Side-chain swaps in an antibody Fv against a bacterial nucleotidyl transferase domain

A lysine stood out in the target site, a positive charge on a long, partly hydrocarbon side chain, set on a strand among acidic and nonpolar neighbours. It belonged to a bacterial polymerase nucleotidyl transferase domain-containing protein, against which a series of antibody Fv variants was ranked. The structures and effects described here all came from computer prediction, and none was measured in an experiment.

Target sequence: MQPLFGLRTEELDIIRGILETAGPELERVAVFGSRAQGNYRPNSDLDLVLYGPLDEKSADRLWTLFQESPLPFSVDVKRYSAIVYLPLRQHIDQVAKPLFVHSAEGWVAEHDPDAAGAYHD

Starting Fv: VH: QITLKESGPTLVKPTQTLTLTCTFSGFSLDLQDVNVSWIRQPPGKALEWLASILWEDIKFNNPSLKSRLTVTKDTSKNQVVLTMTNMDPVDTATYYCARGTEEDDYSVYDYVWGQGTLVTVSS VL: DIQMTQSPSSLSTSVGDRVTITCRASQGISNNLAWYQQKPGKAPKLLIYAASNLQSGVASRFSGSGSGTDFTFTISSLQPEDVATYFCQQKSTGPSTFGQGTKLEIK

Residues were numbered sequentially along each chain, without an antibody numbering scheme. In the starting model the lysine, target Lys78, formed a salt bridge with heavy Asp105. Heavy CDR-H2 and CDR-H3 covered a largely nonpolar surface that included target Phe32, Ile83, Tyr85 and Leu88, while light CDR-L3 met target Tyr85 and Leu86. Each step made a swap in the running best, initially the starting Fv, and was compared with it.

The first step was heavy W55L, in CDR-H2, where the tryptophan lay against target Phe32, Lys78, Ile83 and Leu88. The predicted effect was negative, and the variant could not be placed reliably on the target. Leucine kept the hydrophobic character but probably lacked the breadth to span those residues as the indole ring had.

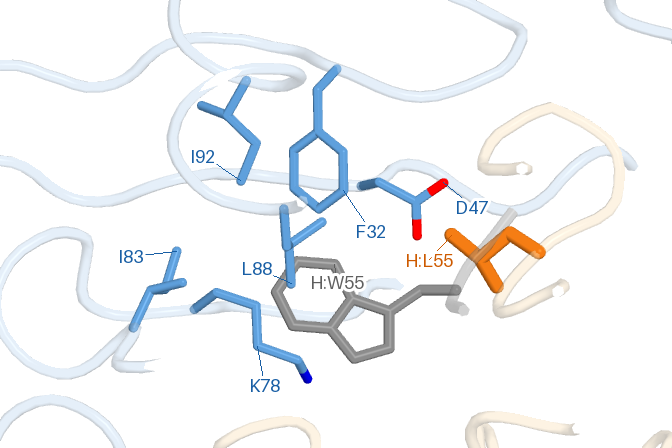
Heavy W55L, with the old side chain in gray, the new one in orange, and target residues including Phe32, Lys78, Ile83 and Leu88 in blue. The close-ups each come from a single predicted structure, whose polar contacts are dashed; only those that persist from model to model count as bonds in the text.

Heavy Y106W changed a CDR-H3 tyrosine that touched target Lys78, Arg79, Ala82 and Ile83 and hydrogen-bonded to the backbone of Arg79. This swap had a negative predicted effect. No dependable arrangement of the complex emerged, but an aromatic ring alone seemed insufficient, perhaps because tryptophan was bulkier and had no hydroxyl.

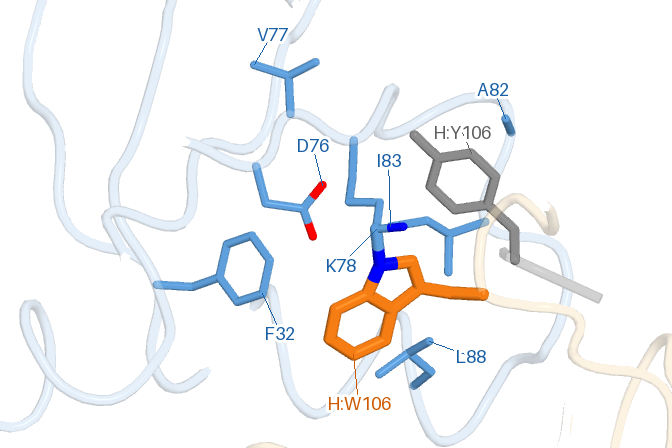
Heavy Y106W, with target residues including Lys78, Ala82 and Ile83.

In heavy L54S, serine replaced a CDR-H2 leucine that rested on Leu88 in a target helix. The effect was predicted to be negative, with the position of the Fv left uncertain. A small polar side chain would plausibly have covered this nonpolar surface less well.

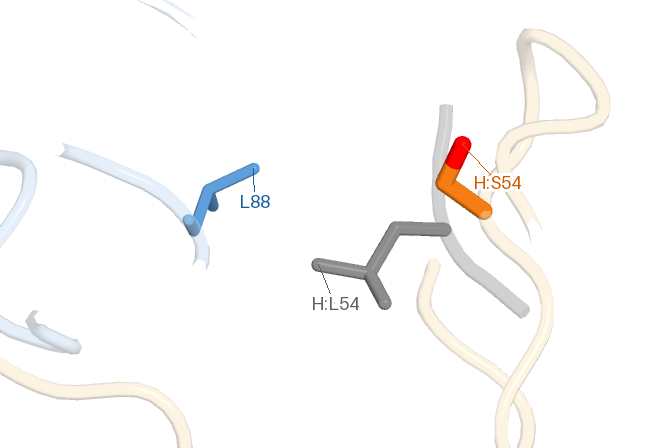
Heavy L54S laid onto the earlier design's pose, with target Leu88.

Light G94P altered a CDR-L3 glycine that only grazed target Tyr85 and Pro87. Its predicted effect was negative, and it yielded no trustworthy model of the complex. With so little direct contact to lose, the cost may have come from proline restricting the backbone of the loop.

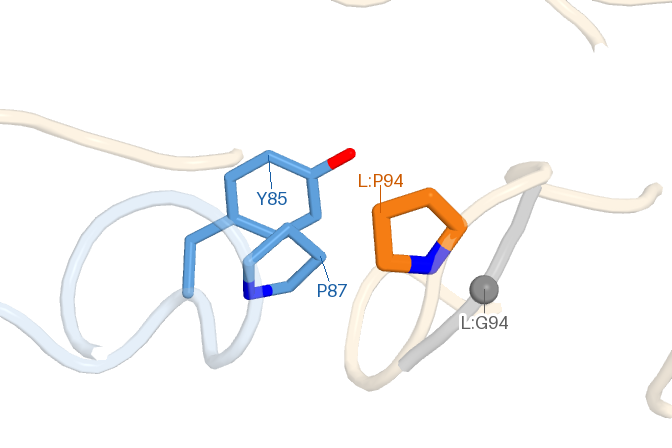
Light G94P laid onto the earlier design's pose, with target Tyr85 and Pro87.

Heavy Y106P returned to the tyrosine that sat against target Lys78, Arg79, Ala82 and Ile83. The prediction was of a negative effect. The new contacts could not be established, although proline could hardly have reproduced the reach or hydrogen bonding of tyrosine, and it may also have distorted CDR-H3.

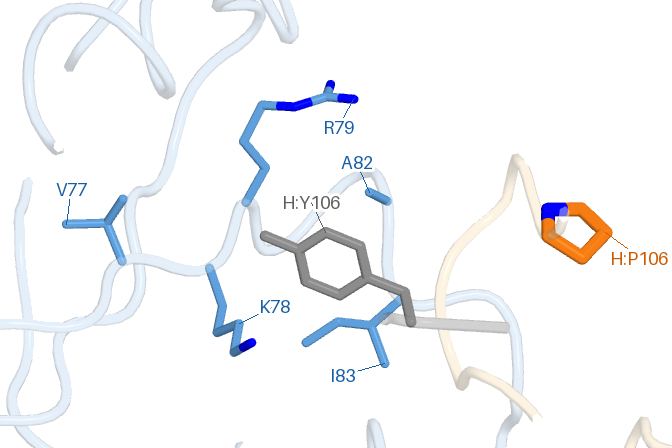
Heavy Y106P laid onto the earlier design's pose, with target Val77, Lys78, Arg79, Ala82 and Ile83.

The next swap, heavy I58Y, concerned a CDR-H2 isoleucine in contact with target Leu88 and His91. Here the predicted effect was negative, so the starting Fv remained the running best. The variant had no secure placement, leaving no contacts from which to explain the result.

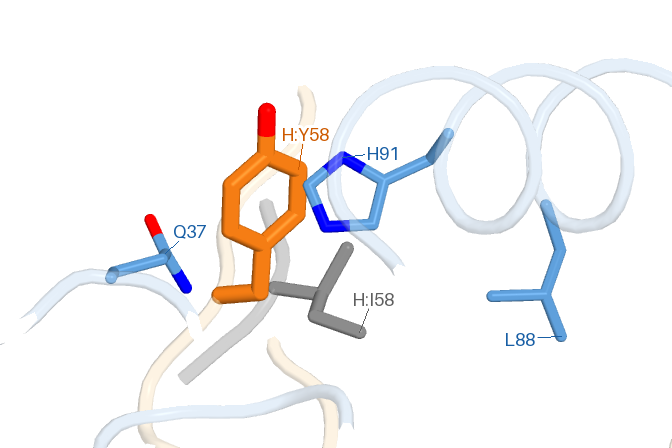
Heavy I58Y laid onto the earlier design's pose, with target Gln37, Leu88 and His91.

Light S92Y replaced a CDR-L3 serine whose backbone was hydrogen-bonded to the backbone of target Leu86. The predicted effect was strongly positive, and the variant became the running best. Light Tyr92 kept the hydrogen bond and also packed against Leu86, so the gain probably came from burying nonpolar surface beside an existing backbone pairing. This apparently outweighed the loss of contacts between heavy Glu56 and target Gly33, light Lys91 and target Tyr85, and light Thr93 and target Leu86.

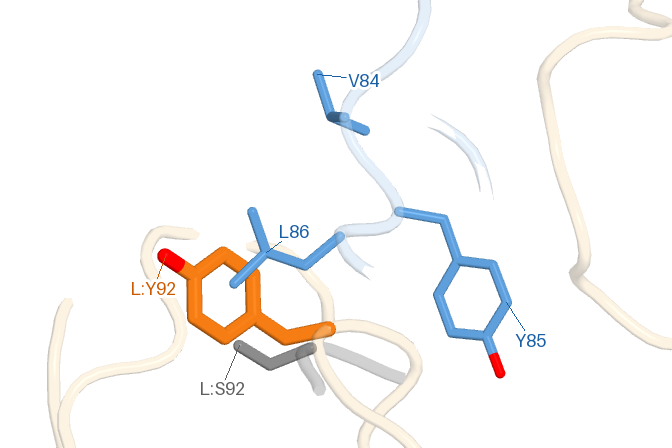
Light S92Y, with target Val84, Tyr85 and Leu86.

With light Tyr92 in place, heavy Y106P was tried again, removing the tyrosine that lay along target Lys78, Arg79, Ala82 and Ile83 and bonded to the Arg79 backbone. A large negative effect was predicted, and again the Fv found no reliable position. The improved light chain did not appear to compensate for losing this tyrosine.

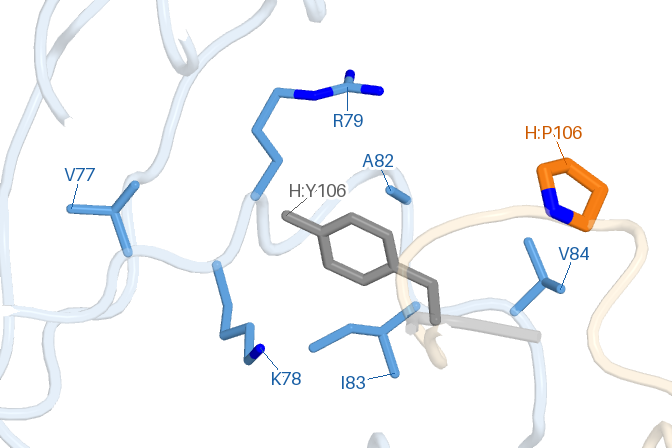
Heavy Y106P laid onto the earlier design's pose, with target residues including Lys78, Arg79, Ile83 and Val84.

Heavy Y106N exchanged the same tyrosine, with the same contacts, for a short amide. Its predicted effect was strongly negative. Heavy Asn106 still touched target Ala82 and Ile83, but the contacts with Lys78 and Arg79 were gone, including the hydrogen bond, and heavy Ile58 parted from target Leu88. The ability to form hydrogen bonds seemed of little use without the length to reach the target strand.

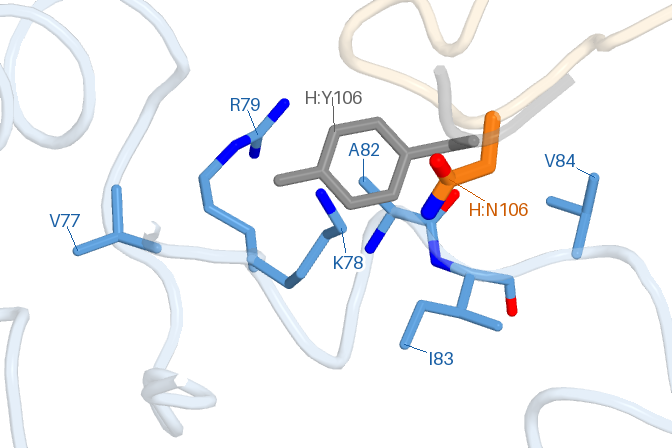
Heavy Y106N, with target residues including Lys78, Arg79, Ala82 and Ile83.

Light G94S added a small side chain where glycine had skimmed target Tyr85 and Pro87. The predicted effect was positive, and the swap joined light S92Y in the running best. Serine made equally slight contact with those residues, while elsewhere heavy Asp33 gained a salt bridge to target Lys78. The local contacts did not explain the improvement, though serine may have steadied CDR-L3 without constraining it as severely as proline.

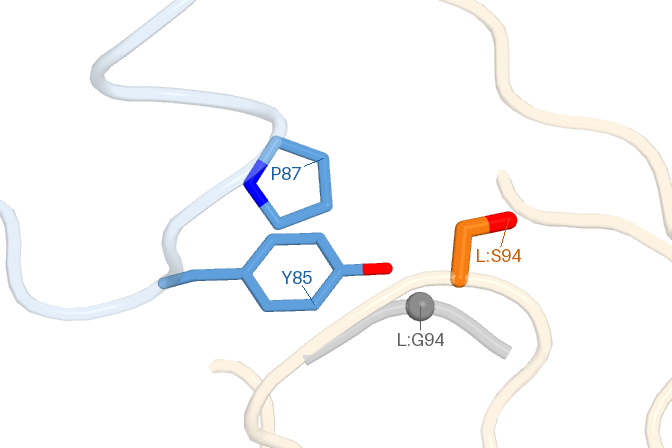
Light G94S, with target Tyr85 and Pro87.

Heavy I58Y was then repeated in this background, where the isoleucine again touched target Leu88 and His91. This time a positive effect was predicted, and the swap was carried forward. Heavy Tyr58 retained those contacts and extended to target Phe32, plausibly linking the helix and a neighbouring loop under one aromatic ring. Since the same swap had been unfavourable in the starting Fv, its value seemed to depend on one or both of the light chain changes.

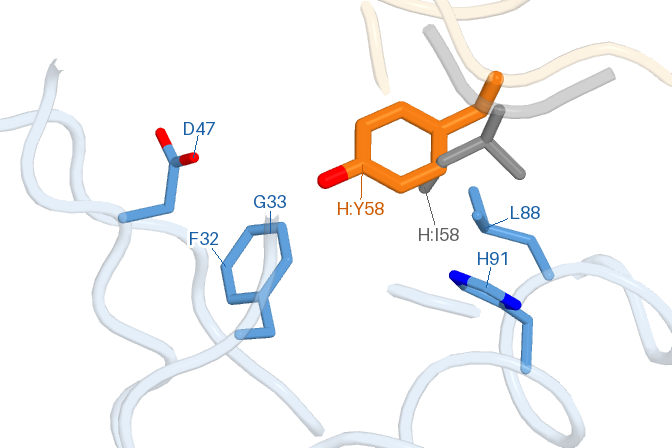
Heavy I58Y, with target residues including Phe32, Leu88 and His91.

Heavy E56L put leucine in place of a CDR-H2 glutamate that lay near the similarly charged target Asp45. The predicted effect was negative and large. Heavy Leu56 made contact with target Phe32 and removed the apparent repulsion, so the contacts did not account for the result. One possibility was that this polar edge of the site suited a hydrated side chain better than a hydrophobic one.

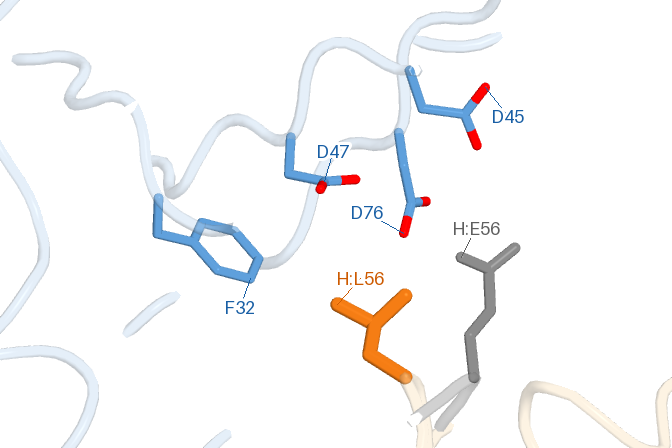
Heavy E56L, with target Phe32, Asp45, Asp47 and Asp76.

In heavy Y106L, the tyrosine being replaced touched target Lys78, Ala82 and Ile83 and still bonded to the Arg79 backbone. The step had a strongly negative predicted effect. Heavy Leu106 held no consistent contact with the target. Meanwhile heavy Trp55 met target Ile92, and heavy Asp104 formed a backbone hydrogen bond with target Glu56, bringing like charges together. These changes suggested that the Fv had shifted once the tyrosine was gone.

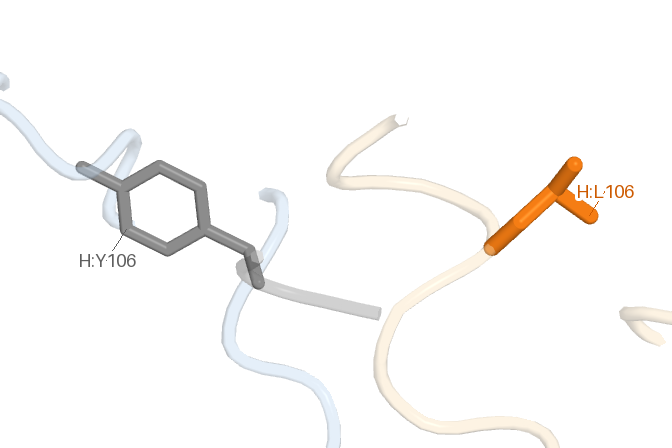
Heavy Y106L, with the old binder laid onto the new pose and no target residue near enough to be drawn.

Light S94F introduced a ring where serine had only brushed target Tyr85 and Pro87. The effect was predicted to be strongly negative, and the geometry of the complex was unresolved. Taken with the glycine, proline and serine variants, this suggested a position with little room and little tolerance for a locked backbone.

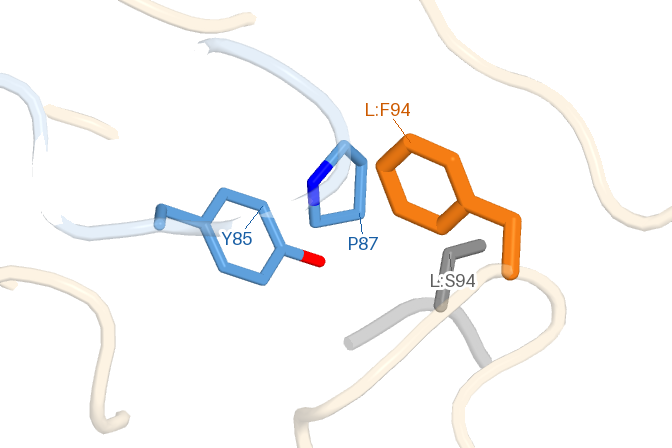
Light S94F, with target Tyr85 and Pro87.

Heavy D33Y changed a CDR-H1 aspartate that sat close to target Asp76 and by then no longer showed its salt bridge to Lys78. A strongly negative predicted effect followed, with no convincing placement of the Fv. The contacts offered no clear cause. Tyrosine may have been too large, or the aspartate may have contributed a looser attraction to the target lysine.

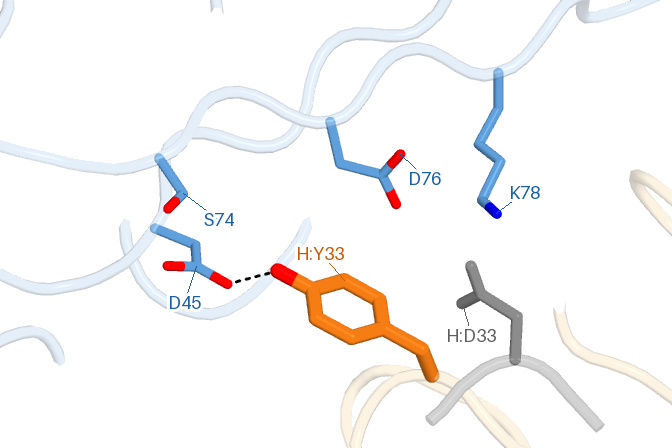
Heavy D33Y, with target Asp45, Ser74, Asp76 and Lys78.

Heavy W55L was revisited in the running best, whose tryptophan still spanned target Phe32, Lys78, Ile83 and Leu88. The predicted effect was strongly negative, and the complex could not be modelled with confidence. Although heavy Tyr58 now also reached target Phe32, it apparently could not stand in for the indole.

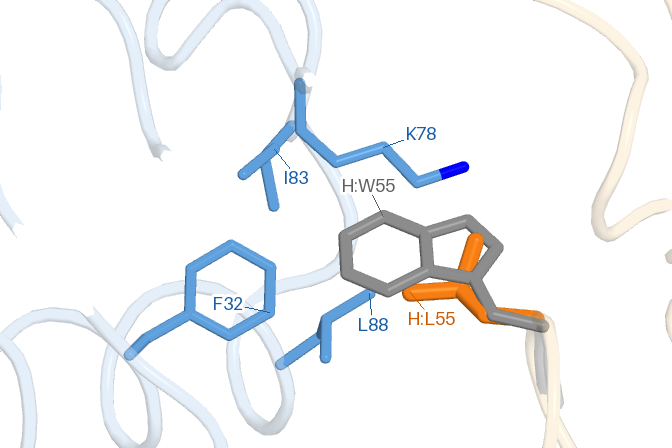
Heavy W55L laid onto the earlier design's pose, with target Phe32, Lys78, Ile83 and Leu88.

The best design overall was heavy I58Y + light S92Y + light G94S. It ranked far above the starting Fv, and its interface was predicted with moderate confidence.

Final Fv: VH: QITLKESGPTLVKPTQTLTLTCTFSGFSLDLQDVNVSWIRQPPGKALEWLASILWEDYKFNNPSLKSRLTVTKDTSKNQVVLTMTNMDPVDTATYYCARGTEEDDYSVYDYVWGQGTLVTVSS VL: DIQMTQSPSSLSTSVGDRVTITCRASQGISNNLAWYQQKPGKAPKLLIYAASNLQSGVASRFSGSGSGTDFTFTISSLQPEDVATYFCQQKYTSPSTFGQGTKLEIK

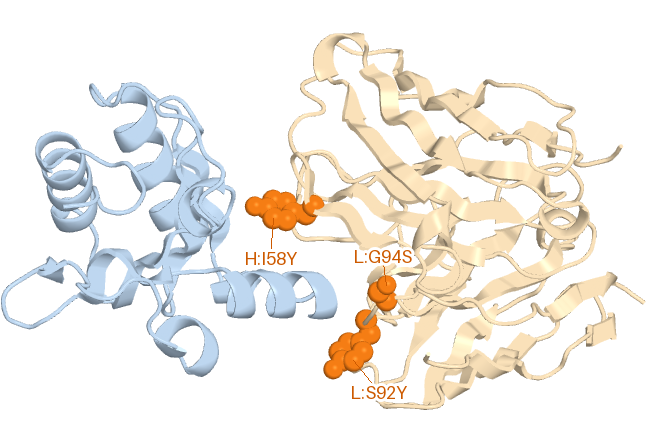
The whole final complex, with the target in pale blue, the binder in pale orange and the side chains that differ from the start as orange spheres.

Taken together, the predictions favoured broad aromatic side chains over the nonpolar surface of this target. Heavy Trp55 covered target Phe32, Lys78, Ile83 and Leu88, and heavy Tyr106 combined packing with a hydrogen bond to the target Arg79 backbone, a role that tryptophan, proline, asparagine and leucine all failed to fill. Tyrosine was also preferred at light 92, against target Leu86, and at heavy 58, though there only after the light chain had changed. Leucine was preferred to serine at heavy 54. Heavy Phe60 and Val108 against target Tyr85, and the salt bridge from heavy Asp105 to target Lys78, persisted but were never varied.

At the margins, the predictions favoured a small serine at light 94 and retention of heavy Asp33 and Glu56, despite the target aspartates nearby. They weighed against shrinking the central aromatic residues, placing proline or phenylalanine at light 94, and trading those acidic side chains for more hydrophobic ones merely because like charges lay close together.